User: The target is ribosome hibernation promoting factor from Aeoliella.

Target sequence: MQVRVSTRHGHLSEASKEKITKKVEKLRRLFDRLNDIQVVVDLKDEHNPIVEVQASAEKAKDFVASEKSTEMMAALDLVLDKLEKQLRRYKEKVVERHRDRDREGRQAESEYTADEEE

Starting nanobody, numbered sequentially: EVQLVESGGGLVQAGDSLRLSCTASGRTSDRLYTAWFRQAPGKEREFVSVISRISGRTDYADSVRGRFSISADSAKNTVYLQMNSLKPEDTAVYYCAVLDIGLSGILSDPDNYDHWGQGTQVTVSS

Predicted complex (target, then binder):
């Protein structure tokens, strides 16, 4: 998994970028197929920074969230909470389909037939 | 509220190029992602391309990657879709859509977009 932190219309210290990277790394624990995470901090309004995070997974859709806050790290925390919720919901759907397919691997014809009859 | 107007559609021949425009008006400062979707008759709305106003990053559906290019002109509040090497299967109504700051989701899922234009017809003849 690759994490990239960049800024627009301003500058972040290496210490701030490292803080951001460490917070973002927790997403790897939630969804191990993540291969790229990009964080962009827009400082055009230094008093109201915008944080955008895009999480990309192999063979899956991109997950995105953004927030504006008076504090950059607060915006990041809100973004990460949103992404965590999205990733948990996606992971649960994948697990449910796998479990349902395993049970329905023995009943696959009946399920597909029932769906078509609806 | 933000309002979106698409333009630039029309009838073209296979292999031609066309440039669509999506101009935003009203409250545009909250607009974060602008996407193009398309819908052919009898089909579901399909993701085409997206651009982030903040990062400038773009993404494309596999069916259009390498042929279509999305760009933005922030001074005009306009997002463009340059469509090259058009094929009859590109025939559809093209919609632009916006996802605002503070919202989240999968960029290719039309259900995550808050604001939509009325659409512009693109017809590609053989």
């Amino acid at each position: 998994m690759q994490v990239r932190v960049s800024t627009r219309h301003g500058h972040l210290s290496e210490a701030s970028k490292e803080k951001i990277t460490k917070k973002v790394e927790k997403l790897r624990r939630l969804f191990d197929r993540l291969n790229d995470i990009q964080v962009v901090v827009d400082l055009k309004d230094e008093h109201n920074p915008i944080v955008e995070v895009q999480a990309s997974a192999e063979k899956a859709k991109d997950f995105v969230a953004s927030e504006k806050s008076t504090e950059m790290m607060a915006a990041l925390d809100l973004v990460l909470d949103k992404l965590e919720k999205q990733l948990r919901r996606y992971k649960e759907k994948v697990v449910e389909r796998h479990r349902d397919r395993d049970r329905e691997g023995r009943q696959a014809e009946s399920e597909y037939t029932a769906d078509e009859e609806e | 509220e933000v309002q979106l107007v698409e333009s630039g559609g029309g009838l073209v021949q296979a292999g031609d190029s066309l440039r669509l425009s999506c101009t935003a008006s009203g409250r545009t400062s909250d607009r974060l992602y602008t996407a193009w979707f398309r819908q052919a008759p009898g089909k579901e709305r399909e993701f085409v391309s997206v651009i982030s106003r903040i990062s400038g990053r773009t993404d494309y559906a596999d069916s259009v990657r390498g042929r279509f290019s999305i760009s933005a002109d922030s001074a005009k509040n306009t997002v463009y879709l340059q469509m090259n090497s058009l094929k009859p299967e590109d025939t559809a109504v093209y919609y632009c859509a916006v996802l605002d700051i503070g919202l989240s989701g999968i960029l290719s899922d039309p259900d995550n977009y808050d604001h939509w234009g009325q659409g512009t017809q693109v017809t590609v003849s053989s």

Advisor: All structures and binding changes here are computational predictions, unconfirmed by measurement.

User: I'm tempted to drop the S52T, S55T mutant. Would I miss a better predicted binder?

Advisor: No, drop it; predicted binding declines. Both CDR2 serines hydrogen-bond to target E52, and S55 also rests against target V40. Threonine keeps the hydroxyl but adds a methyl, which may crowd this spot. The mutant has no reliable modelled pose, and neither mutation can be blamed alone.

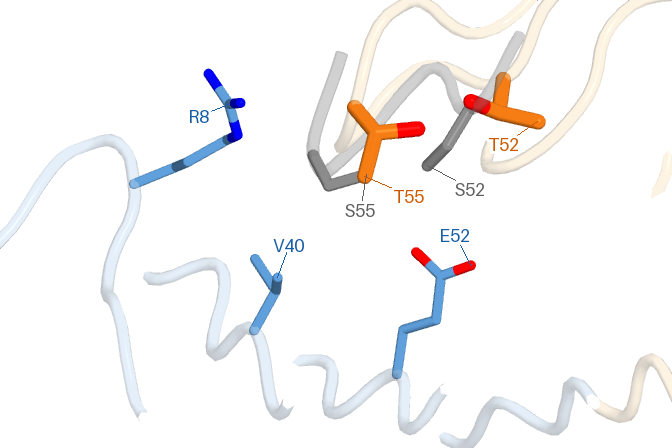
S52T and S55T near target R8, V40 and E52, with old side chains gray, new ones orange and target residues blue. Dashes in these pictures mark polar contacts in a single prediction; a bond that most other predictions lack is treated as absent in the text.

User: Is L32H with G56W worth synthesizing for tighter predicted binding?

Advisor: Yes, it is predicted to bind better and becomes the parent. In CDR2, G56 only grazes target R8, whereas W56 packs against it, and a broad aromatic ring suits an arginine. In CDR1, L32 brushes target S66 and H32 brushes target I50. The new packing may help, but the two effects are not separated.

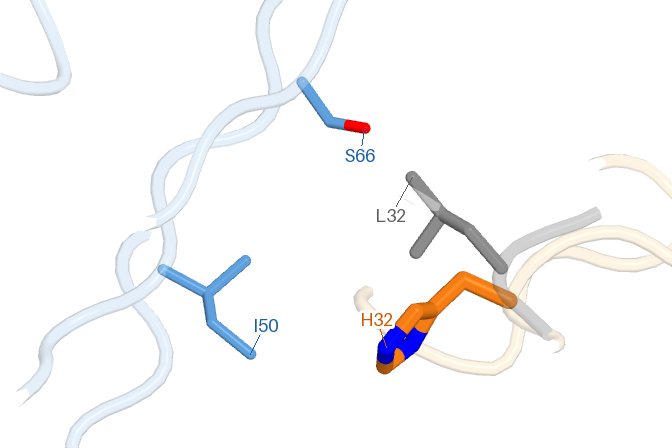
L32H beside target I50 and S66.

User: Might I54L, S55V and I101V together be expected to bind more poorly?

Advisor: Yes, much poorer binding is expected. In the parent, CDR2's I54 packs on target I50 and E52, S55 hydrogen-bonds to E52, and CDR3's I101 lies against target I50, E67 and K68. The mutations reshape one isoleucine, shorten the other and remove a hydroxyl. No dependable pose emerges to show which matters.

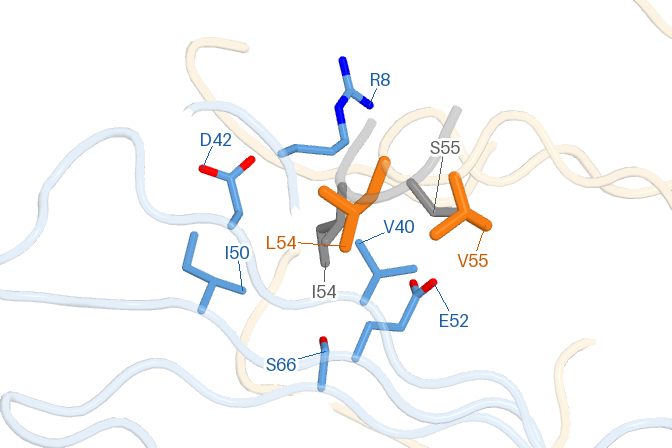
I54L and S55V among target R8, V40, I50 and E52.

User: Would Y33N with I54Y outcompete the parent in the predictions?

Advisor: Plausibly not; they look evenly matched, so the parent stays. CDR1's Y33 packs on target E52 and V64 and hydrogen-bonds to target S66, while N33 hardly reaches E52. Binder H32 now bonds to both E52 and S66. Y54 keeps the backbone bond to target R8 and packs on target D42 and I50. Gains and losses may cancel.

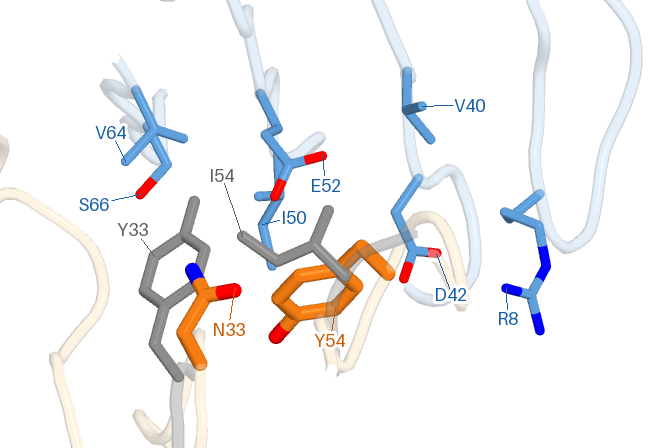
Y33N and I54Y with target R8, D42, I50, E52, V64 and S66.

User: If I leave I54M off the panel, do I lose a better predicted binder?

Advisor: No, it is predicted to bind worse. Flexible methionine may fit against target I50 and E52 less snugly than branched isoleucine, although there is no trustworthy pose to check. Size alone is an unlikely cause, since tyrosine was tolerated alongside Y33N.

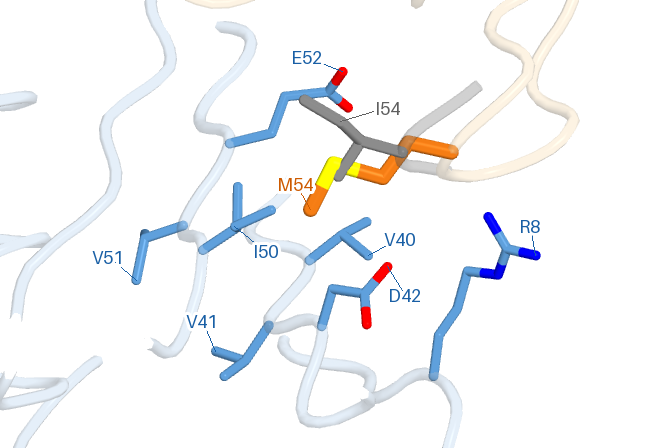
I54M near target R8, V40, I50 and E52.

User: Is R57Q worth making?

Advisor: Probably not; predicted binding looks unchanged. CDR2's R57 hydrogen-bonds to target Q38 and packs against it. Glutamine loses the packing but keeps the bond, suggesting that a polar partner for Q38 need not be charged.

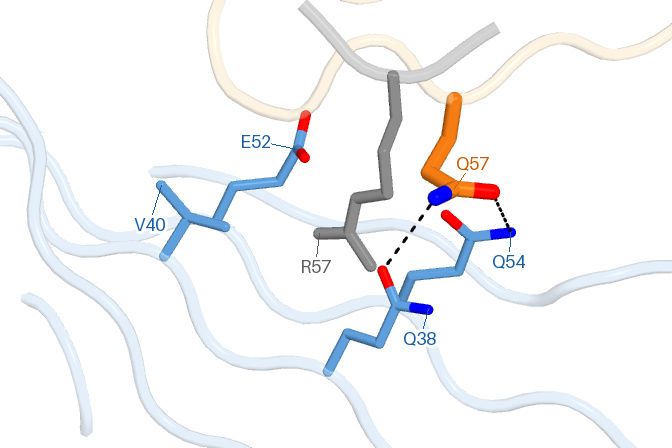
R57Q near target Q38, E52 and Q54.

User: Should I expect poorer binding from S55T with S104T?

Advisor: Yes, far poorer, with no convincing modelled pose. S55 sits against target V40 and E52, while CDR3's S104 packs on K82 and hydrogen-bonds to Q86 in a target helix. Extra methyls may crowd either site. S55T has now appeared in two weaker mutants, but never alone.

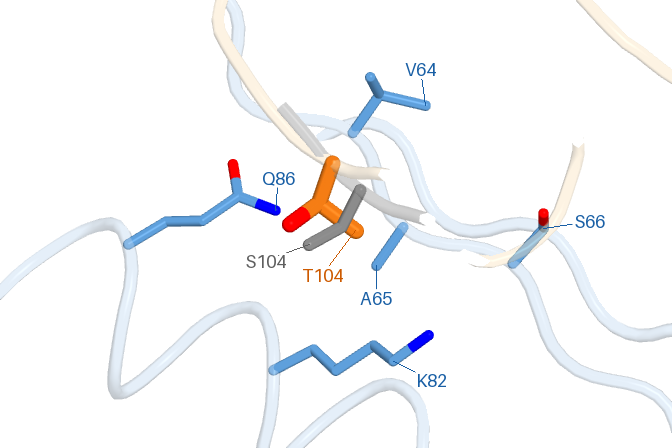
S104T beside target A65, K82 and Q86.

User: Would Y33M beat the parent in modelled binding?

Advisor: Yes, plausibly by a wide margin, and it becomes the parent. M33 keeps tyrosine's packing on target V64 and adds target Q54, giving up the contacts with E52 and S66. Binder H32 hydrogen-bonds to both of those instead, though binder G102 loses its backbone bond to target K82.

H32 gained the same bonds in the Y33N, I54Y mutant without a net predicted benefit. Methionine may therefore do two jobs, making room for histidine while still covering hydrophobic V64.

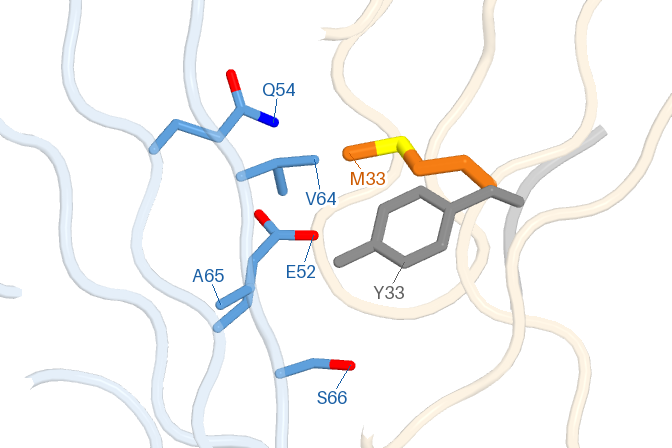
Y33M with target E52, Q54, V64 and S66.

User: I'm inclined to skip the H32M, I101V, S104F mutant. Would I miss a predicted improvement?

Advisor: No, predicted binding falls sharply. Methionine cannot replace H32's hydrogen bonds to target E52 and S66. Valine shortens the side chain resting on target E67, and phenylalanine puts a bulky ring where S104 bonds to target Q86. Any of these could hurt, and no pose is reliable enough to tell.

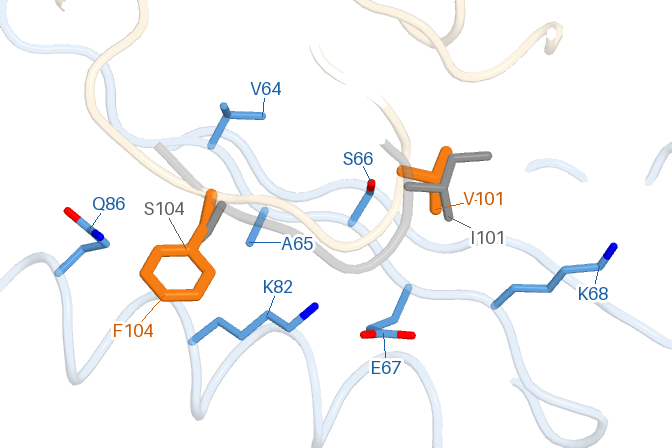
I101V and S104F near target A65, E67, K82 and Q86.

User: Is the R31P, L103S, N112S mutant worth synthesizing?

Advisor: Yes, better binding is predicted, and all three carry forward. Their own contacts don't explain it. Position 31 in CDR1 and position 112 in CDR3 have no steady target contact before or after, and CDR3's 103 only skims target V64 to S66 and K82 either way.

Elsewhere, binder D30 gains a salt bridge to target K68, H32 packs on target V64, and I101 on target S66. The loops may settle differently, perhaps with proline stiffening CDR1.

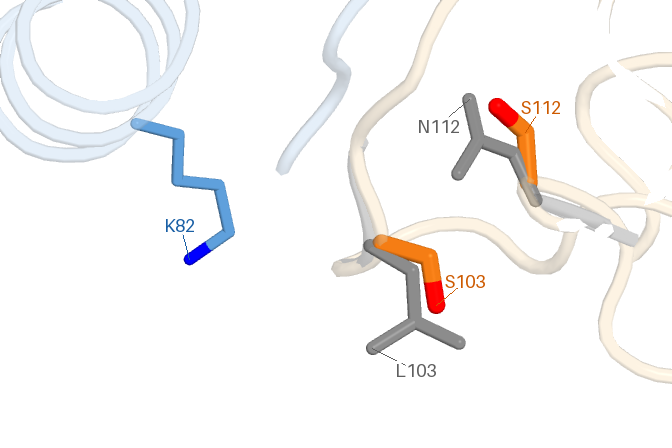
L103S and N112S, with target K82.

User: Might S55N, G102R and L107V be expected to weaken binding?

Advisor: Yes, weaker binding is expected. N55 and CDR3's V107 keep their predecessors' contacts. R102, also in CDR3, retains glycine's backbone bond with target S66 and adds a salt bridge to target E67 and hydrogen bonds to target K68 and K82. However, binder R57 loses its bond to target Q54, and I101 comes away from target I50 and S66. The new contacts may come at the expense of overall fit.

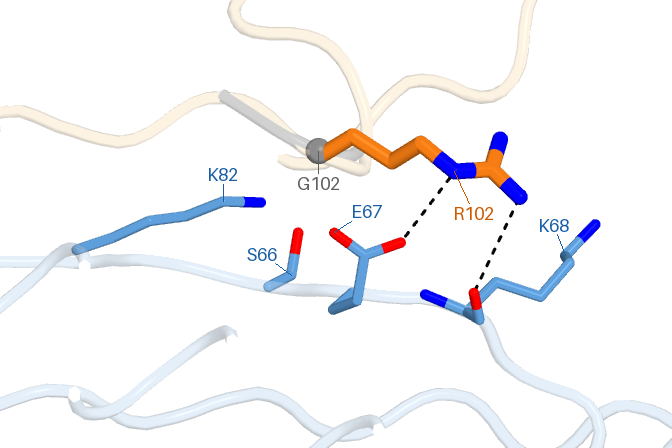
G102R beside target S66, E67, K68 and K82.

User: Would S55Y be predicted to outcompete the parent?

Advisor: No, plausibly it would lose. Tyrosine still packs on target V40 but lacks serine's bond to target E52. Binder G102 gains a backbone bond to target S66, yet M33, W56 and R57 lose their packing on target V64, R8 and Q38, respectively. The ring may be pushing its neighbours away.

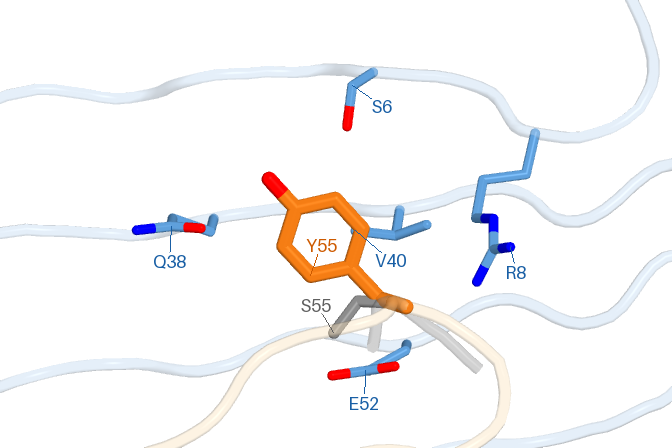
S55Y among target R8, Q38, V40 and E52.

User: Would dropping S55A cost me a better predicted binder?

Advisor: No, it should bind about the same, and the parent stays. Alanine keeps the packing on target V40 and loses the bond to target E52, which gains a salt bridge from binder R57. Every mutant with a larger residue at 55 fared worse, so small size seems to matter more than the hydroxyl.

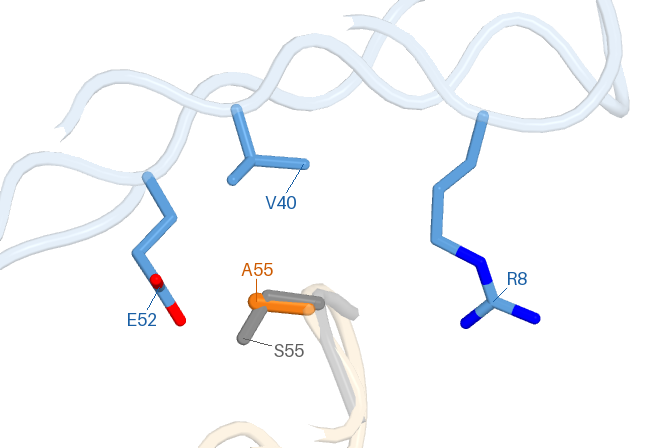
S55A near target R8, V40 and E52.

User: Is H32Q with I106H and D111E worth making?

Advisor: No, it is predicted to bind worse. Q32 keeps histidine's bonds to target E52 and S66 and adds one to the backbone of target A65, but no longer packs on A65 or V64. In CDR3, H106 adds target K61 to isoleucine's contact with target F63, and position 111 still has no steady contact. Binder G102 and S103 gain backbone bonds, while I101 leaves target S66. Lost packing may outweigh the added bonds, but no single mutation is implicated.

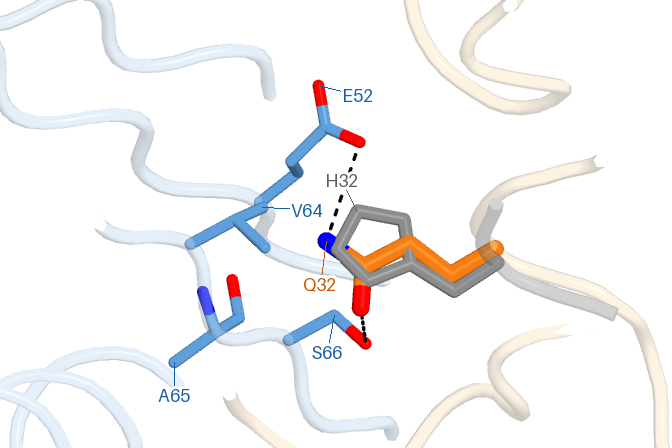
H32Q with target E52, V64, A65 and S66.

User: Might W56D be expected to bind more poorly?

Advisor: No; predicted binding is similar. Aspartate trades tryptophan's packing on target R8 for a salt bridge with it. Either chemistry may suit the arginine, or this position may simply contribute little.

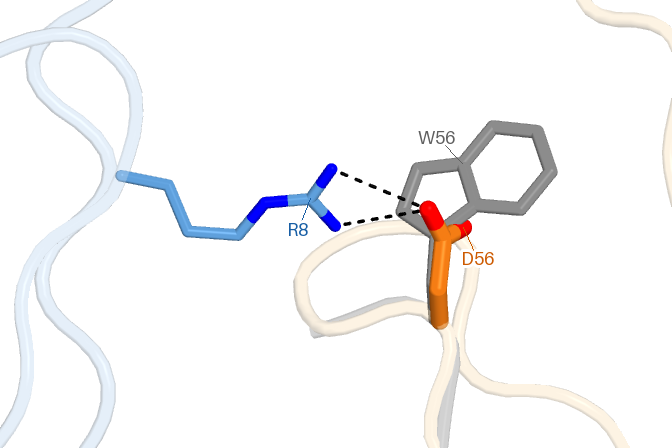
W56D beside target R8.

User: Would H32N with R57K outcompete the parent in the models?

Advisor: Plausibly not; they look level. N32 preserves the hydrogen bonds to target E52 and S66, though it packs only on S66. K57 keeps arginine's bond and packing with target Q38 but loses target Q54. The surviving bonds appear sufficient, which also makes lost packing at 32 a doubtful explanation for the H32Q mutant.

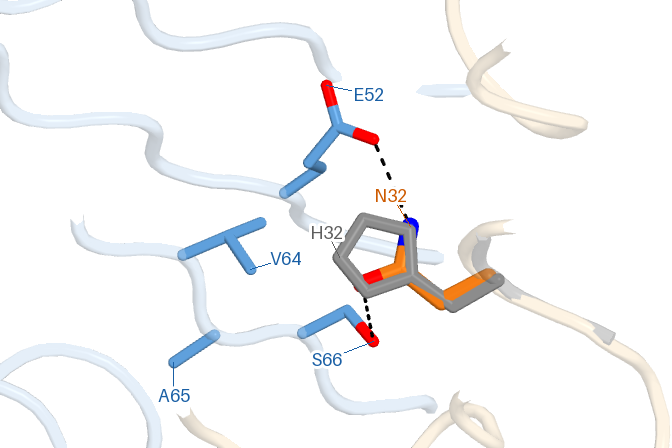
H32N near target E52, V64, A65 and S66.

User: I'm tempted to drop D30N. Would I miss a predicted gain?

Advisor: No, modelled binding is about the same. CDR1's D30 forms a salt bridge with target K68, which neutral asparagine only brushes. That bridge apparently adds little, as is common for charge pairs exposed to water.

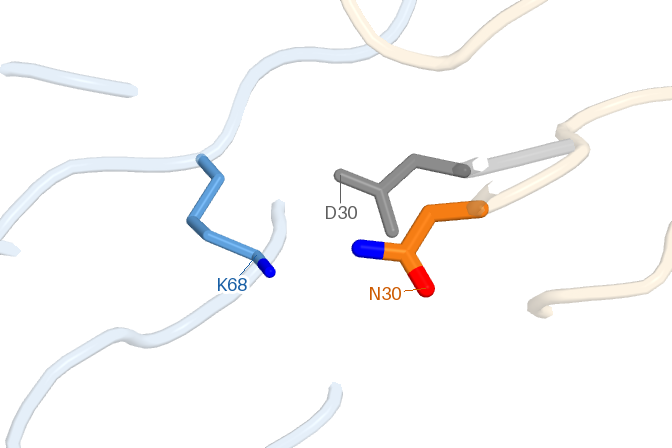
D30N beside target K68.

User: Which design comes out best, and what does this target want?

Advisor: The best carries R31P, L32H, Y33M, G56W, L103S and N112S. It is predicted to bind far better than the start, with a confidently modelled interface.

Its sequence is: EVQLVESGGGLVQAGDSLRLSCTASGRTSDPHMTAWFRQAPGKEREFVSVISRISWRTDYADSVRGRFSISADSAKNTVYLQMNSLKPEDTAVYYCAVLDIGSSGILSDPDSYDHWGQGTQVTVSS

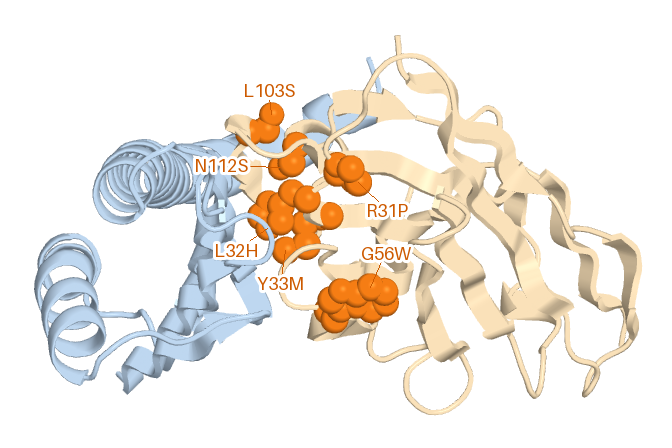
The whole final complex, with the target pale blue, the binder pale orange and side chains that differ from the start as orange spheres.

The predictions favor a binder that covers the target's strands around E52, V64 and S66. The clearest gain is methionine at binder 33, packing on V64, beside a polar residue at 32, such as histidine or asparagine, that bonds to E52 and S66. In CDR2, they favor keeping S52 for target E52, isoleucine at 54 against target I50, and serine or alanine at 55 against target V40.

CDR3 pairs its backbone with target S66, V64 and D62 through G102, G105 and L107, while I101 packs on target I50, S66 and E67, and S104 reaches the helix at Q86. Keeping these looks prudent, although those mutated were only changed in combinations.

There is more freedom elsewhere in the binder: tryptophan or aspartate at 56, a hydrogen-bonding partner for target Q38 at 57, and aspartate or asparagine at 30. The predictions argue against bulk at 55, methionine at 54 and, less certainly, anything larger than serine at 104, and they do not reliably reward extra salt bridges or hydrogen bonds.